The target is bL19, a protein of the large subunit of the bacterial ribosome. The site on it is a long, charge-rich loop near the N-terminus, together with neighbouring loops and strands. The binder is an antibody Fv.

Target sequence: MVNLIEKITAKQIRTDIPEFRVGDTINVGVKIKEGSKERVQAFEGIVVAIQGRGIGRTVIVRKLSSGVGVERTFPVNSPIIDSIKVVRKGKVRRAKLRYLRTLKKQPRIKERNDNTKQKETK

Starting design: VH: QVQLVQSGAEVKKPGASVKVSCKASGYDFINYVMHWVRQAPGQGLEWMGRIQTTYGTTKYAPRLQDRVTMTRDTSTSTVYMELSSLRSEDTAVYYCARPKNMGIAYWGQGTTVTVSS VL: DVVMTQSPLSLPVTLGQPASISCKSSQSLVGYLNANFLNWFQQRPGQSPRRLIYEASKRQSGVPDRFSGSGSGTDFTLKISRVEAEDVGVYYCMQAGYLPLTFGQGTRLEIK

Structure prediction before any mutation:
């Protein structure tokens, strides 16, 4: 009898998506179908939350559109995602993110100093 | 047009280190990870690791993680792969490779590293 | 690690005839919205690999339509409808859904 537990899948994730963090400004390109054509629609805003794990990971992105706050949730590992681009690195605490989600205009977020040392994962 | 241009061939002795560079152009460097893949003579392809160029975060193949270091310089759009404690088995062509569409889409020209006494 | 197994490892083909290469994975490559994280590459003698197929069945831009990919889950196939002299080389499948990325052993295609 074959041991079906040996077929336990690791989380299947996209290996082509860049790292982004809460507080970053990102541009999410989403593939959309218009009739017989496929095009990429961009949504650019501040990452206010990253939720879920592995294949089910999502990002919540907020922008102001014509004075109205708009949030969209994107499944990061979906093939519908054409690209994610980090436009600006940000550093903000969770409490401030809740405040930012009520604002009428795009806030100023202090740019993150990218003093990255190489990390090794084991 | 995406281009990945690697540094030239290297000959090293066992126990030394090698650092291979890969200069990227034709796209926004920080928005794509970079993989490193090697190919020993007459052999298949072996993934060595990747660096997320946005924040410099790395993931290495377990068989190499004690000897490989990947870094990047965003000001020059260049990634580096350093392999230490070289052995004859490390003789290979080393490729940098950029992903797209849930896979690897672009490859550098390759850098031959020869480890011999 | 996900093991990728190709067959055959050596594939002599007469010019103009079809060719077929099998690739099997030790784990399912089906991801979100049933996308398959499977790529096919061609490596001509002395050259870097070149992507032919992504998502199991989507042809990379600039790849002739005589190349096609099919399959889902753990079983995948690359087909060349009519082999040409320029198709000589080694073909690799690769899974891109798990780290480490892993490749098949390669299939050497030769013209008889």
């Amino acid at each position: 009898m074959v041991n079906l537990i040996e077929k336990i899948t690791a989380k299947q994730i996209r290996t082509d998506i860049p790292e982004f963090r809460v507080g970053d400004t990102i541009n999410v390109g989403v593939k959309i179908k218009e009739g017989s054509k496929e095009r990429v629609q961009a949504f650019e805003g501040i990452v206010v939350a990253i939720q879920g794990r592995g294949i089910g990971r999502t990002v919540i992105v907020r922008k102001l559109s014509s004075g109205v706050g708009v949030e969209r949730t994107f499944p990061v590992n979906s093939p519908i995602i054409d690209s994610i681009k980090v436009v600006r690195k940000g550093k903000v605490r969770r409490a401030k993110l809740r405040y930012l989600r009520t604002l009428k205009k795009q806030p100023r977020i202090k740019e993150r100093n990218d003093n990255t040392k190489q990390k090794e994962t084991k | 047009q995406v281009q990945l241009v690697q540094s030239g061939a290297e000959v090293k002795k066992p126990g030394a280190s090698v650092k291979v560079s890969c200069k990227a152009s034709g796209y926004d460097f920080i928005n794509y990870v970079m993989h490193w893949v090697r190919q020993a003579p007459g052999q298949g392809l072996e993934w060595m690791g990747r660096i997320q160029t946005t924040y410099g975060t790395t993931k290495y193949a377990p068989r190499l993680q004690d000897r490989v270091t990947m870094t990047r310089d965003t000001s020059t759009s260049t990634v580096y792969m350093e392999l230490s404690s070289l052995r004859s088995e490390d003789t290979a062509v080393y490729y940098c490779a950029r992903p797209k569409n849930m896979g690897i889409a672009y490859w550098g020209q390759g850098t031959t590293v020869t480890v011999s006494s | 690690d996900v093991v990728m197994t190709q067959s055959p490892l050596s594939l002599p083909v007469t010019l103009g005839q079809p060719a077929s290469i099998s690739c099997k994975s030790s784990q399912s490559l089906v991801g979100y919205l049933n996308a398959n994280f499977l790529n096919w590459f061609q490596q001509r003698p002395g050259q870097s690999p070149r992507r032919l197929i992504y998502e199991a069945s989507k042809r990379q831009s600039g790849v002739p339509d005589r190349f096609s990919g099919s399959g889902s889950g753990t079983d995948f196939t690359l087909k060349i409808s009519r082999v040409e002299a320029e198709d000589v080389g080694v073909y690799y499948c690769m899974q891109a859904g798990y780290l480490p990325l892993t490749f098949g052993q390669g299939t050497r295609l030769e013209i008889k």

Binder residues carry HC or LC for the heavy or light chain, and numbered residues without a prefix belong to the target. Numbering is sequential along each chain and follows no antibody scheme. All structures and outcomes here come from computation, with nothing measured experimentally.

In the starting model, CDR-H3 and the light chain meet the stretch from Lys11 to Asp16 and a patch around Pro79. CDR-H1 lies against Lys85 and Val86, while CDR-H2 reaches Glu19, Arg21, Asp24 and Lys89. Each round mutates the best design so far, called the reference, and is compared with it.

The first round, LC Phe37→Glu, leaves predicted binding about the same. The phenylalanine in CDR-L1 rests against Gln12, Ile13 and Arg14, whereas the glutamate only grazes that stretch and forms no salt bridge with the arginine. The ring's packing seems dispensable, but nothing is gained, and the starting design remains the reference.

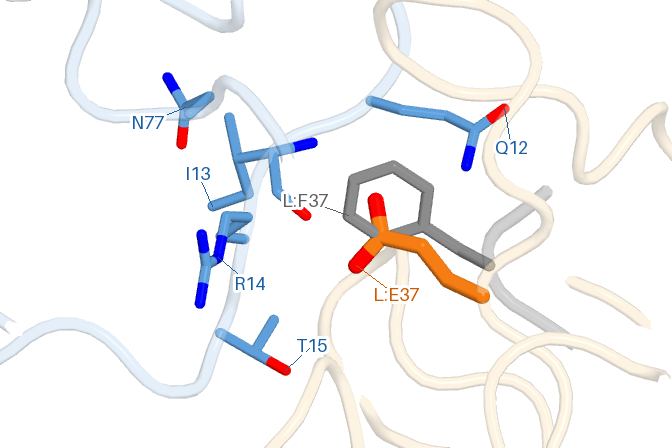
LC Phe37→Glu beside Gln12, Ile13 and Arg14, with the old side chain in gray, the new one in orange and target residues in blue. Only one of the repeated predictions is pictured each time, with dashes for its possible hydrogen bonds; a bond that most other predictions lack is treated as absent in the text.

HC Thr58→Asn scores about level with the reference and is not kept. Neither side chain makes a lasting contact with the target from this CDR-H2 position, which probably explains why one small polar residue serves as well as another.

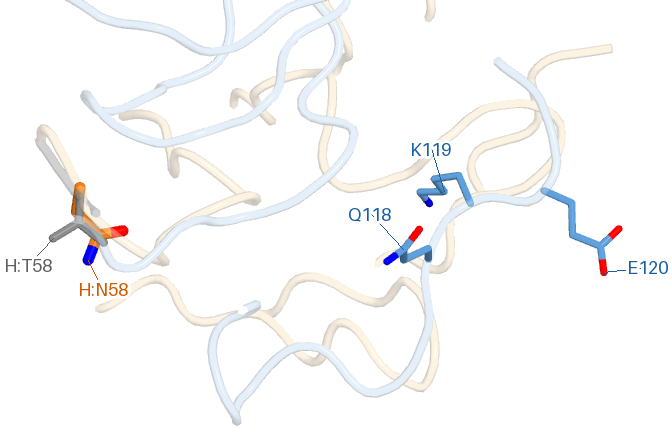
HC Thr58→Asn, shown with target residues Gln118, Lys119 and Glu120.

With HC Gly56→Tyr, predicted binding is essentially unchanged. The glycine in CDR-H2 has no stable partner, while the tyrosine reaches Gln118 near the target's C-terminus, and HC Gln52 gains contact with Pro18. Touching a polar side chain outside the main site apparently adds little, so the glycine stays.

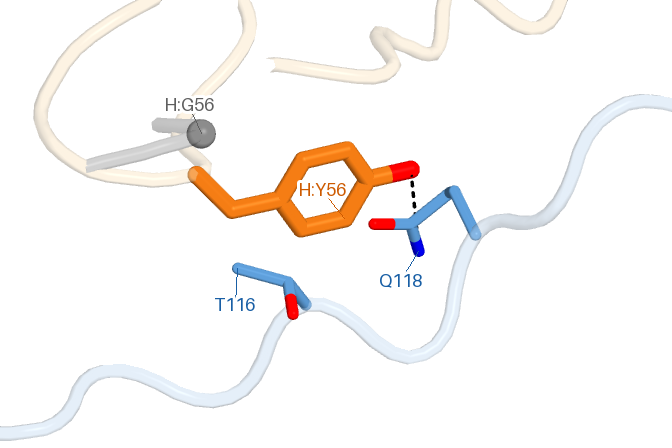
HC Gly56→Tyr with Thr116 and Gln118 of the target.

HC Asn31→Ser, in CDR-H1, is predicted to bind about as well as the reference. The asparagine lies against Lys85 and hydrogen-bonds to the backbone of Val86. The shorter serine keeps the Lys85 contact but loses the bond, while HC Tyr55 picks up Phe20. Either the bond is worth little or the changes offset each other, and the asparagine is retained.

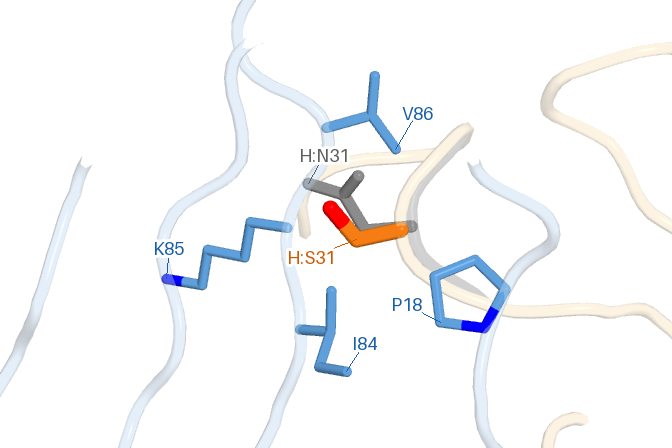
HC Asn31→Ser next to target residues Ile84, Lys85 and Val86.

The next round, HC Gly56→Thr, makes no appreciable difference to predicted binding and is set aside. Like glycine, threonine finds no persistent contact with the target. Since both an aromatic and a β-branched residue are tolerated, this position appears not to need glycine's backbone freedom.

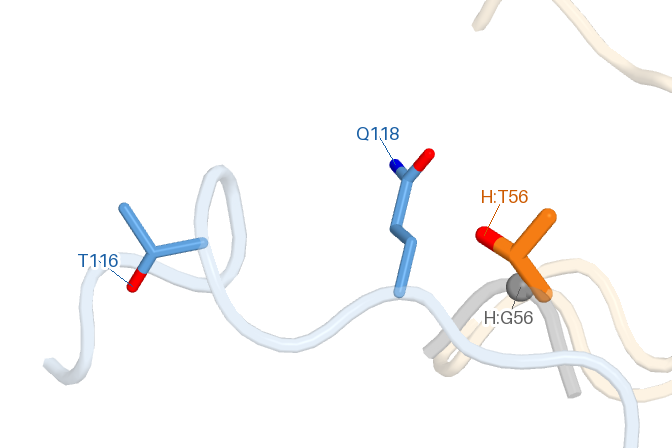
HC Gly56→Thr, drawn with the target's Thr116 and Gln118.

HC Val33→Arg scores on a par with the reference. The valine in CDR-H1 only brushes Thr15, Ile17 and Pro18, whereas the arginine lies along Thr15 and hydrogen-bonds to the Ile17 backbone. HC His35 also gains a bond to the Thr15 backbone, but LC Tyr32 loses Asn77. The cost of confining a long, charged side chain may cancel the gains, and the mutation is not carried forward.

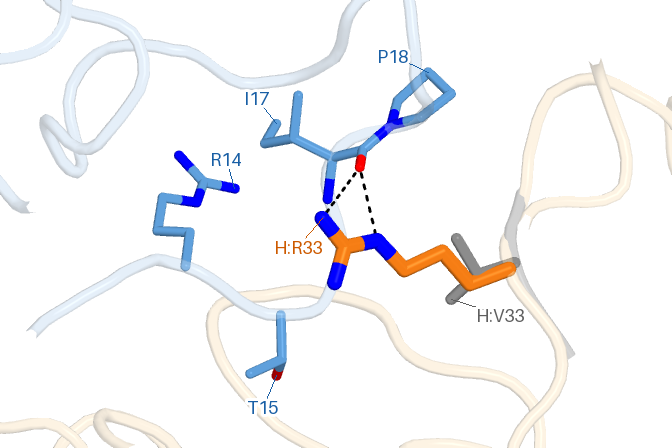
HC Val33→Arg alongside Arg14, Thr15, Ile17 and Pro18 of the target.

HC Pro99→Ala, in CDR-H3, is predicted to strengthen binding and becomes the new reference. Both residues sit against Asp16, so the visible gains lie elsewhere: HC Val33 now meets Asp16 too, and HC Gln52 hydrogen-bonds to the backbone of Ile17. Proline's ring adds bulk and restricts the backbone, and replacing it with a methyl group plausibly lets the heavy-chain loops settle more closely around this segment.

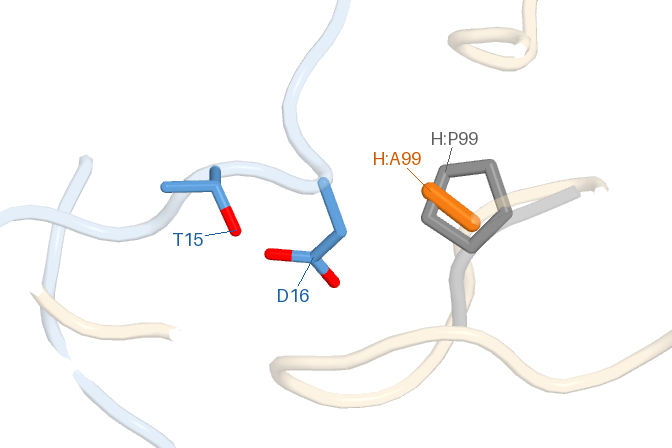
HC Pro99→Ala with target residues Thr15 and Asp16.

HC Tyr55→Leu scores far below the new reference and is dropped. The tyrosine in CDR-H2 packs among Glu19, Arg21 and Lys89 and hydrogen-bonds to Asp24. Leucine retains only Lys89, and HC Asn31 loses its packing against Val86. A flat ring tipped with a hydroxyl suits a cluster of long, charged side chains, and plain hydrophobic bulk seems a poor substitute.

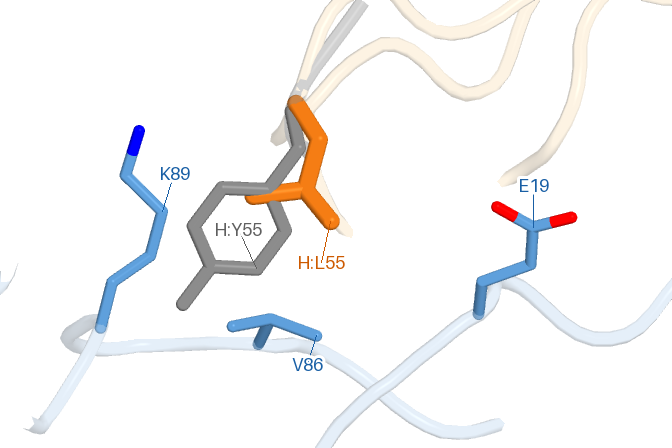
HC Tyr55→Leu near Glu19, Val86 and Lys89, with the previous binder overlaid on the new pose.

Predicted binding holds roughly steady with LC Leu99→His, so the reference stands. The leucine in CDR-L3 touches Thr15, while the histidine has no consistent partner. The backbone bond from LC Ala96 to Thr15 also goes, but LC Gly97 gains a main-chain bond with Gln12, which may compensate.

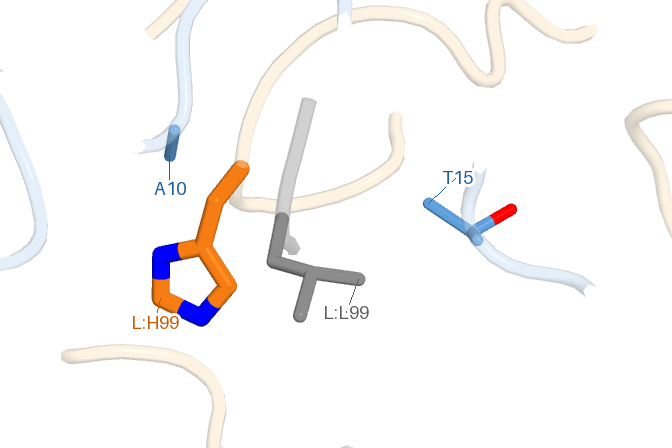
LC Leu99→His, shown with the target's Ala10 and Thr15.

HC Ala99→Ile is predicted to weaken binding, and alanine is kept. Isoleucine still contacts Asp16, and some new packing appears elsewhere, but HC Met102 loses Pro79 and LC Tyr32 loses Pro75 and Asn77. The larger, branched residue may lever the binder away from that patch. Proline, alanine and isoleucine all reach Asp16, and the smallest fares best.

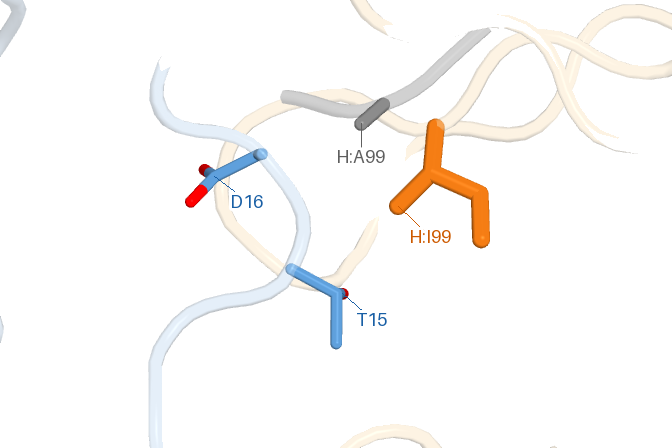
HC Ala99→Ile beside Thr15 and Asp16 of the target.

With HC Tyr55→Glu, predicted binding is much weaker. Glutamate forms salt bridges with Arg21 and Arg112, but gives up the ring's packing and the bond to Asp24, and it comes close to the similarly charged Asp114. The bonds from HC Gln52 to Ile17 and from LC Ala96 to Thr15 disappear as well. Charge pairing apparently cannot replace the fit of the tyrosine, which stays.

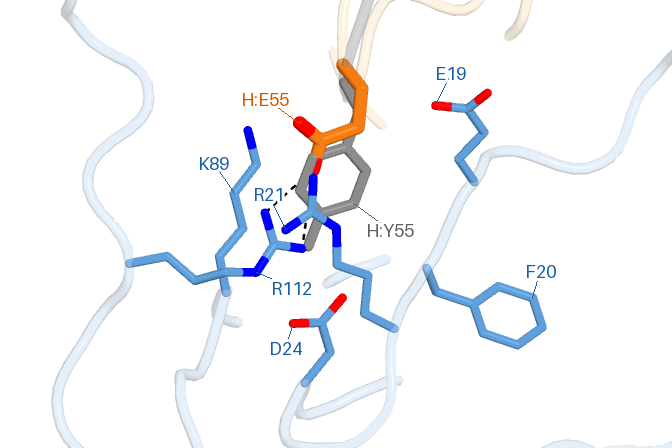
HC Tyr55→Glu among target residues Glu19, Arg21, Asp24, Lys89 and Arg112.

HC Gly103→Asn is predicted to bind worse and is not adopted. The glycine in CDR-H3 lightly touches Asp16, while the asparagine just skims Thr15 and the binder's pose shifts. New contacts form, including HC Ile30 with Val86, but HC Val33 and HC Ala99 leave Asp16, and HC Gln52 loses its bond to Ile17. The reference pose may depend on glycine's small size or flexibility.

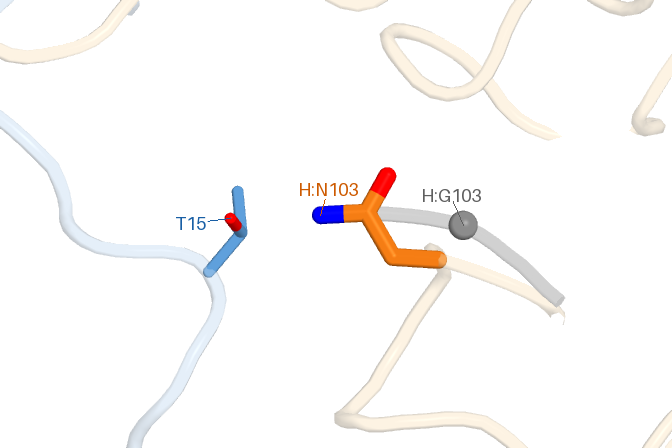
HC Gly103→Asn near Thr15, with the previous binder superimposed on the new pose.

HC Tyr55→Asp is predicted to diminish binding sharply, leaving the reference as it is. In place of the tyrosine's packing and hydrogen bond, the short aspartate puts a negative charge near Glu19. HC Thr57 loses its bond to that same glutamate, and HC Gln52 its bond to Ile17. Repulsion probably compounds the loss of the ring.

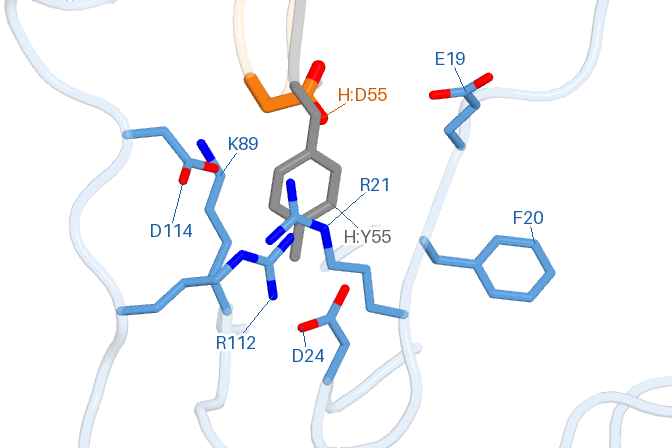
HC Tyr55→Asp with target residues including Glu19, Arg21, Asp24 and Lys89.

LC Tyr98→Gln is predicted to boost binding, and it joins HC Ala99 in the reference. The tyrosine in CDR-L3 lies against Lys11 and Gln12, whereas the glutamine makes only glancing contact with those residues and Thr15. The contacts do not explain the improvement. A slimmer, flexible polar residue may be easier to accommodate here, but that is conjecture.

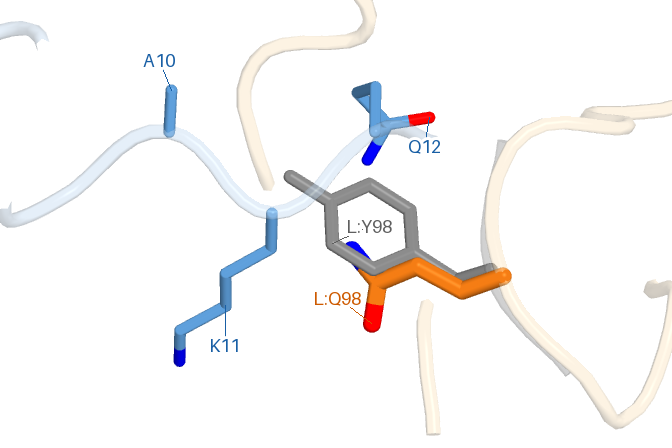
LC Tyr98→Gln next to the target's Ala10, Lys11 and Gln12.

LC Leu101→Tyr, also in CDR-L3, scores far below this reference and is discarded. The leucine scarcely reaches Thr15, and the tyrosine hydrogen-bonds to it. Although CDR-H2 also gains contacts, HC Val33 loses Asp16, HC Met102 loses Pro79, and the salt bridge from HC Lys100 to Asp82 breaks. The larger ring seems to make its bond at the cost of unsettling the heavy chain.

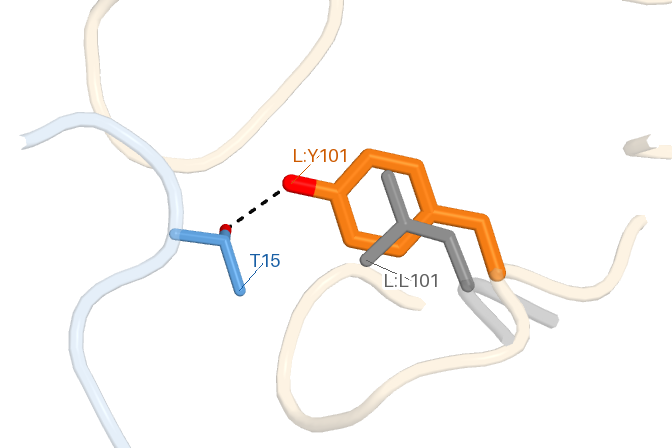
LC Leu101→Tyr and target residue Thr15.

Predicted binding is weaker with HC Met102→Leu, so methionine stays. Both residues contact Arg14 from CDR-H3 and bond to Asp16 through their backbone, but only methionine also reaches Pro79. The backbone bond from LC Ser28 to Gln12 is lost too, and new contacts at Thr15 and Glu19 do not make up the difference. A longer, unbranched side chain is probably better able to span Arg14 and Pro79.

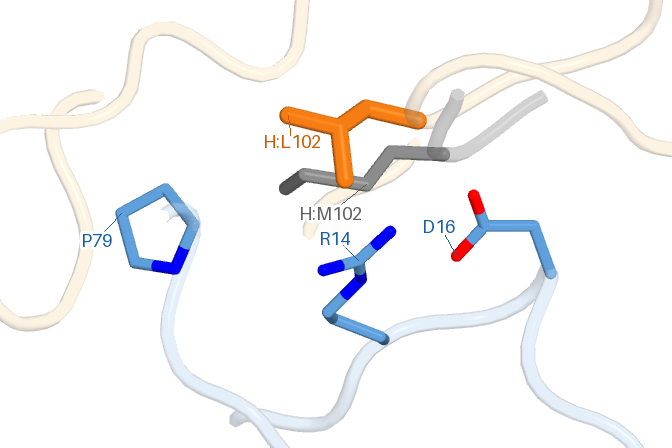
HC Met102→Leu with Arg14, Asp16 and Pro79 of the target.

HC Tyr55→Lys is predicted to bind far worse than the reference and is rejected. Lysine keeps the contact with Glu19 but lacks the tyrosine's other packing and its bond to Asp24, and it brings a positive charge close to Arg21. HC Asn31 and HC Thr54 also stop packing against Val86. On a patch of mixed charge, a side chain of either sign risks meeting its like, though the leucine result suggests that losing the tyrosine is costly in itself.

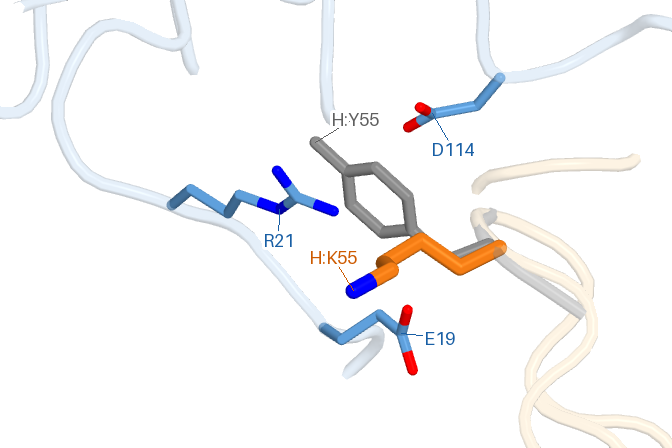
HC Tyr55→Lys near Glu19, Arg21 and Asp114, with the previous binder placed on the new pose.

The best design of the series carries HC Pro99→Ala + LC Tyr98→Gln. It scores far above the starting design, and its interface is modelled with confidence.

Final design: VH: QVQLVQSGAEVKKPGASVKVSCKASGYDFINYVMHWVRQAPGQGLEWMGRIQTTYGTTKYAPRLQDRVTMTRDTSTSTVYMELSSLRSEDTAVYYCARAKNMGIAYWGQGTTVTVSS VL: DVVMTQSPLSLPVTLGQPASISCKSSQSLVGYLNANFLNWFQQRPGQSPRRLIYEASKRQSGVPDRFSGSGSGTDFTLKISRVEAEDVGVYYCMQAGQLPLTFGQGTRLEIK

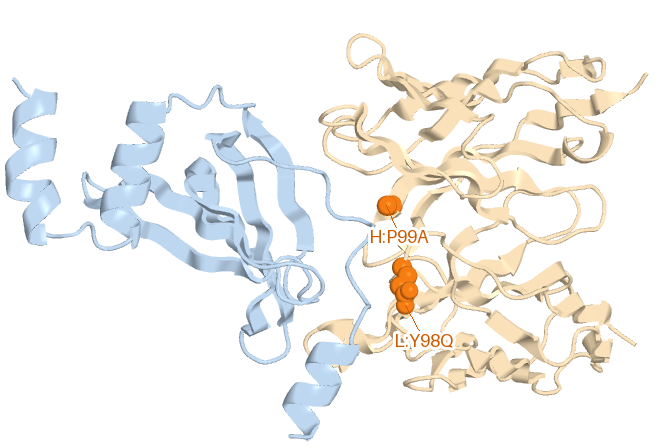
The whole final complex, with the target in pale blue, the binder in pale orange and the side chains that differ from the start as orange spheres.

For this target, the predictions most clearly favor tyrosine at HC position 55, where a neutral ring can lie among Glu19, Arg21 and Lys89 and bond to Asp24. The aliphatic, acidic and basic replacements tried all score far lower. In CDR-H3 they favor small residues near Asp16, namely HC Ala99 and HC Gly103, and the long, flexible HC Met102 to bridge Arg14 and Pro79. In CDR-L3 they prefer LC Gln98 and LC Leu101 to tyrosine at either place.

The modelled interface also rests on LC Tyr32 over the Pro79 patch, the salt bridge from HC Lys100 to Asp82, and backbone hydrogen bonds along Gln12 to Asp16, although no round isolates their worth. HC positions 31, 33, 56 and 58 and LC positions 37 and 99 accept the substitutions tried without benefit. The predictions argue against putting charge into the mixed patch around Glu19 and Arg21, adding bulk at HC positions 99 and 103 or LC position 101, and accepting a new hydrogen bond or salt bridge that costs the surrounding fit.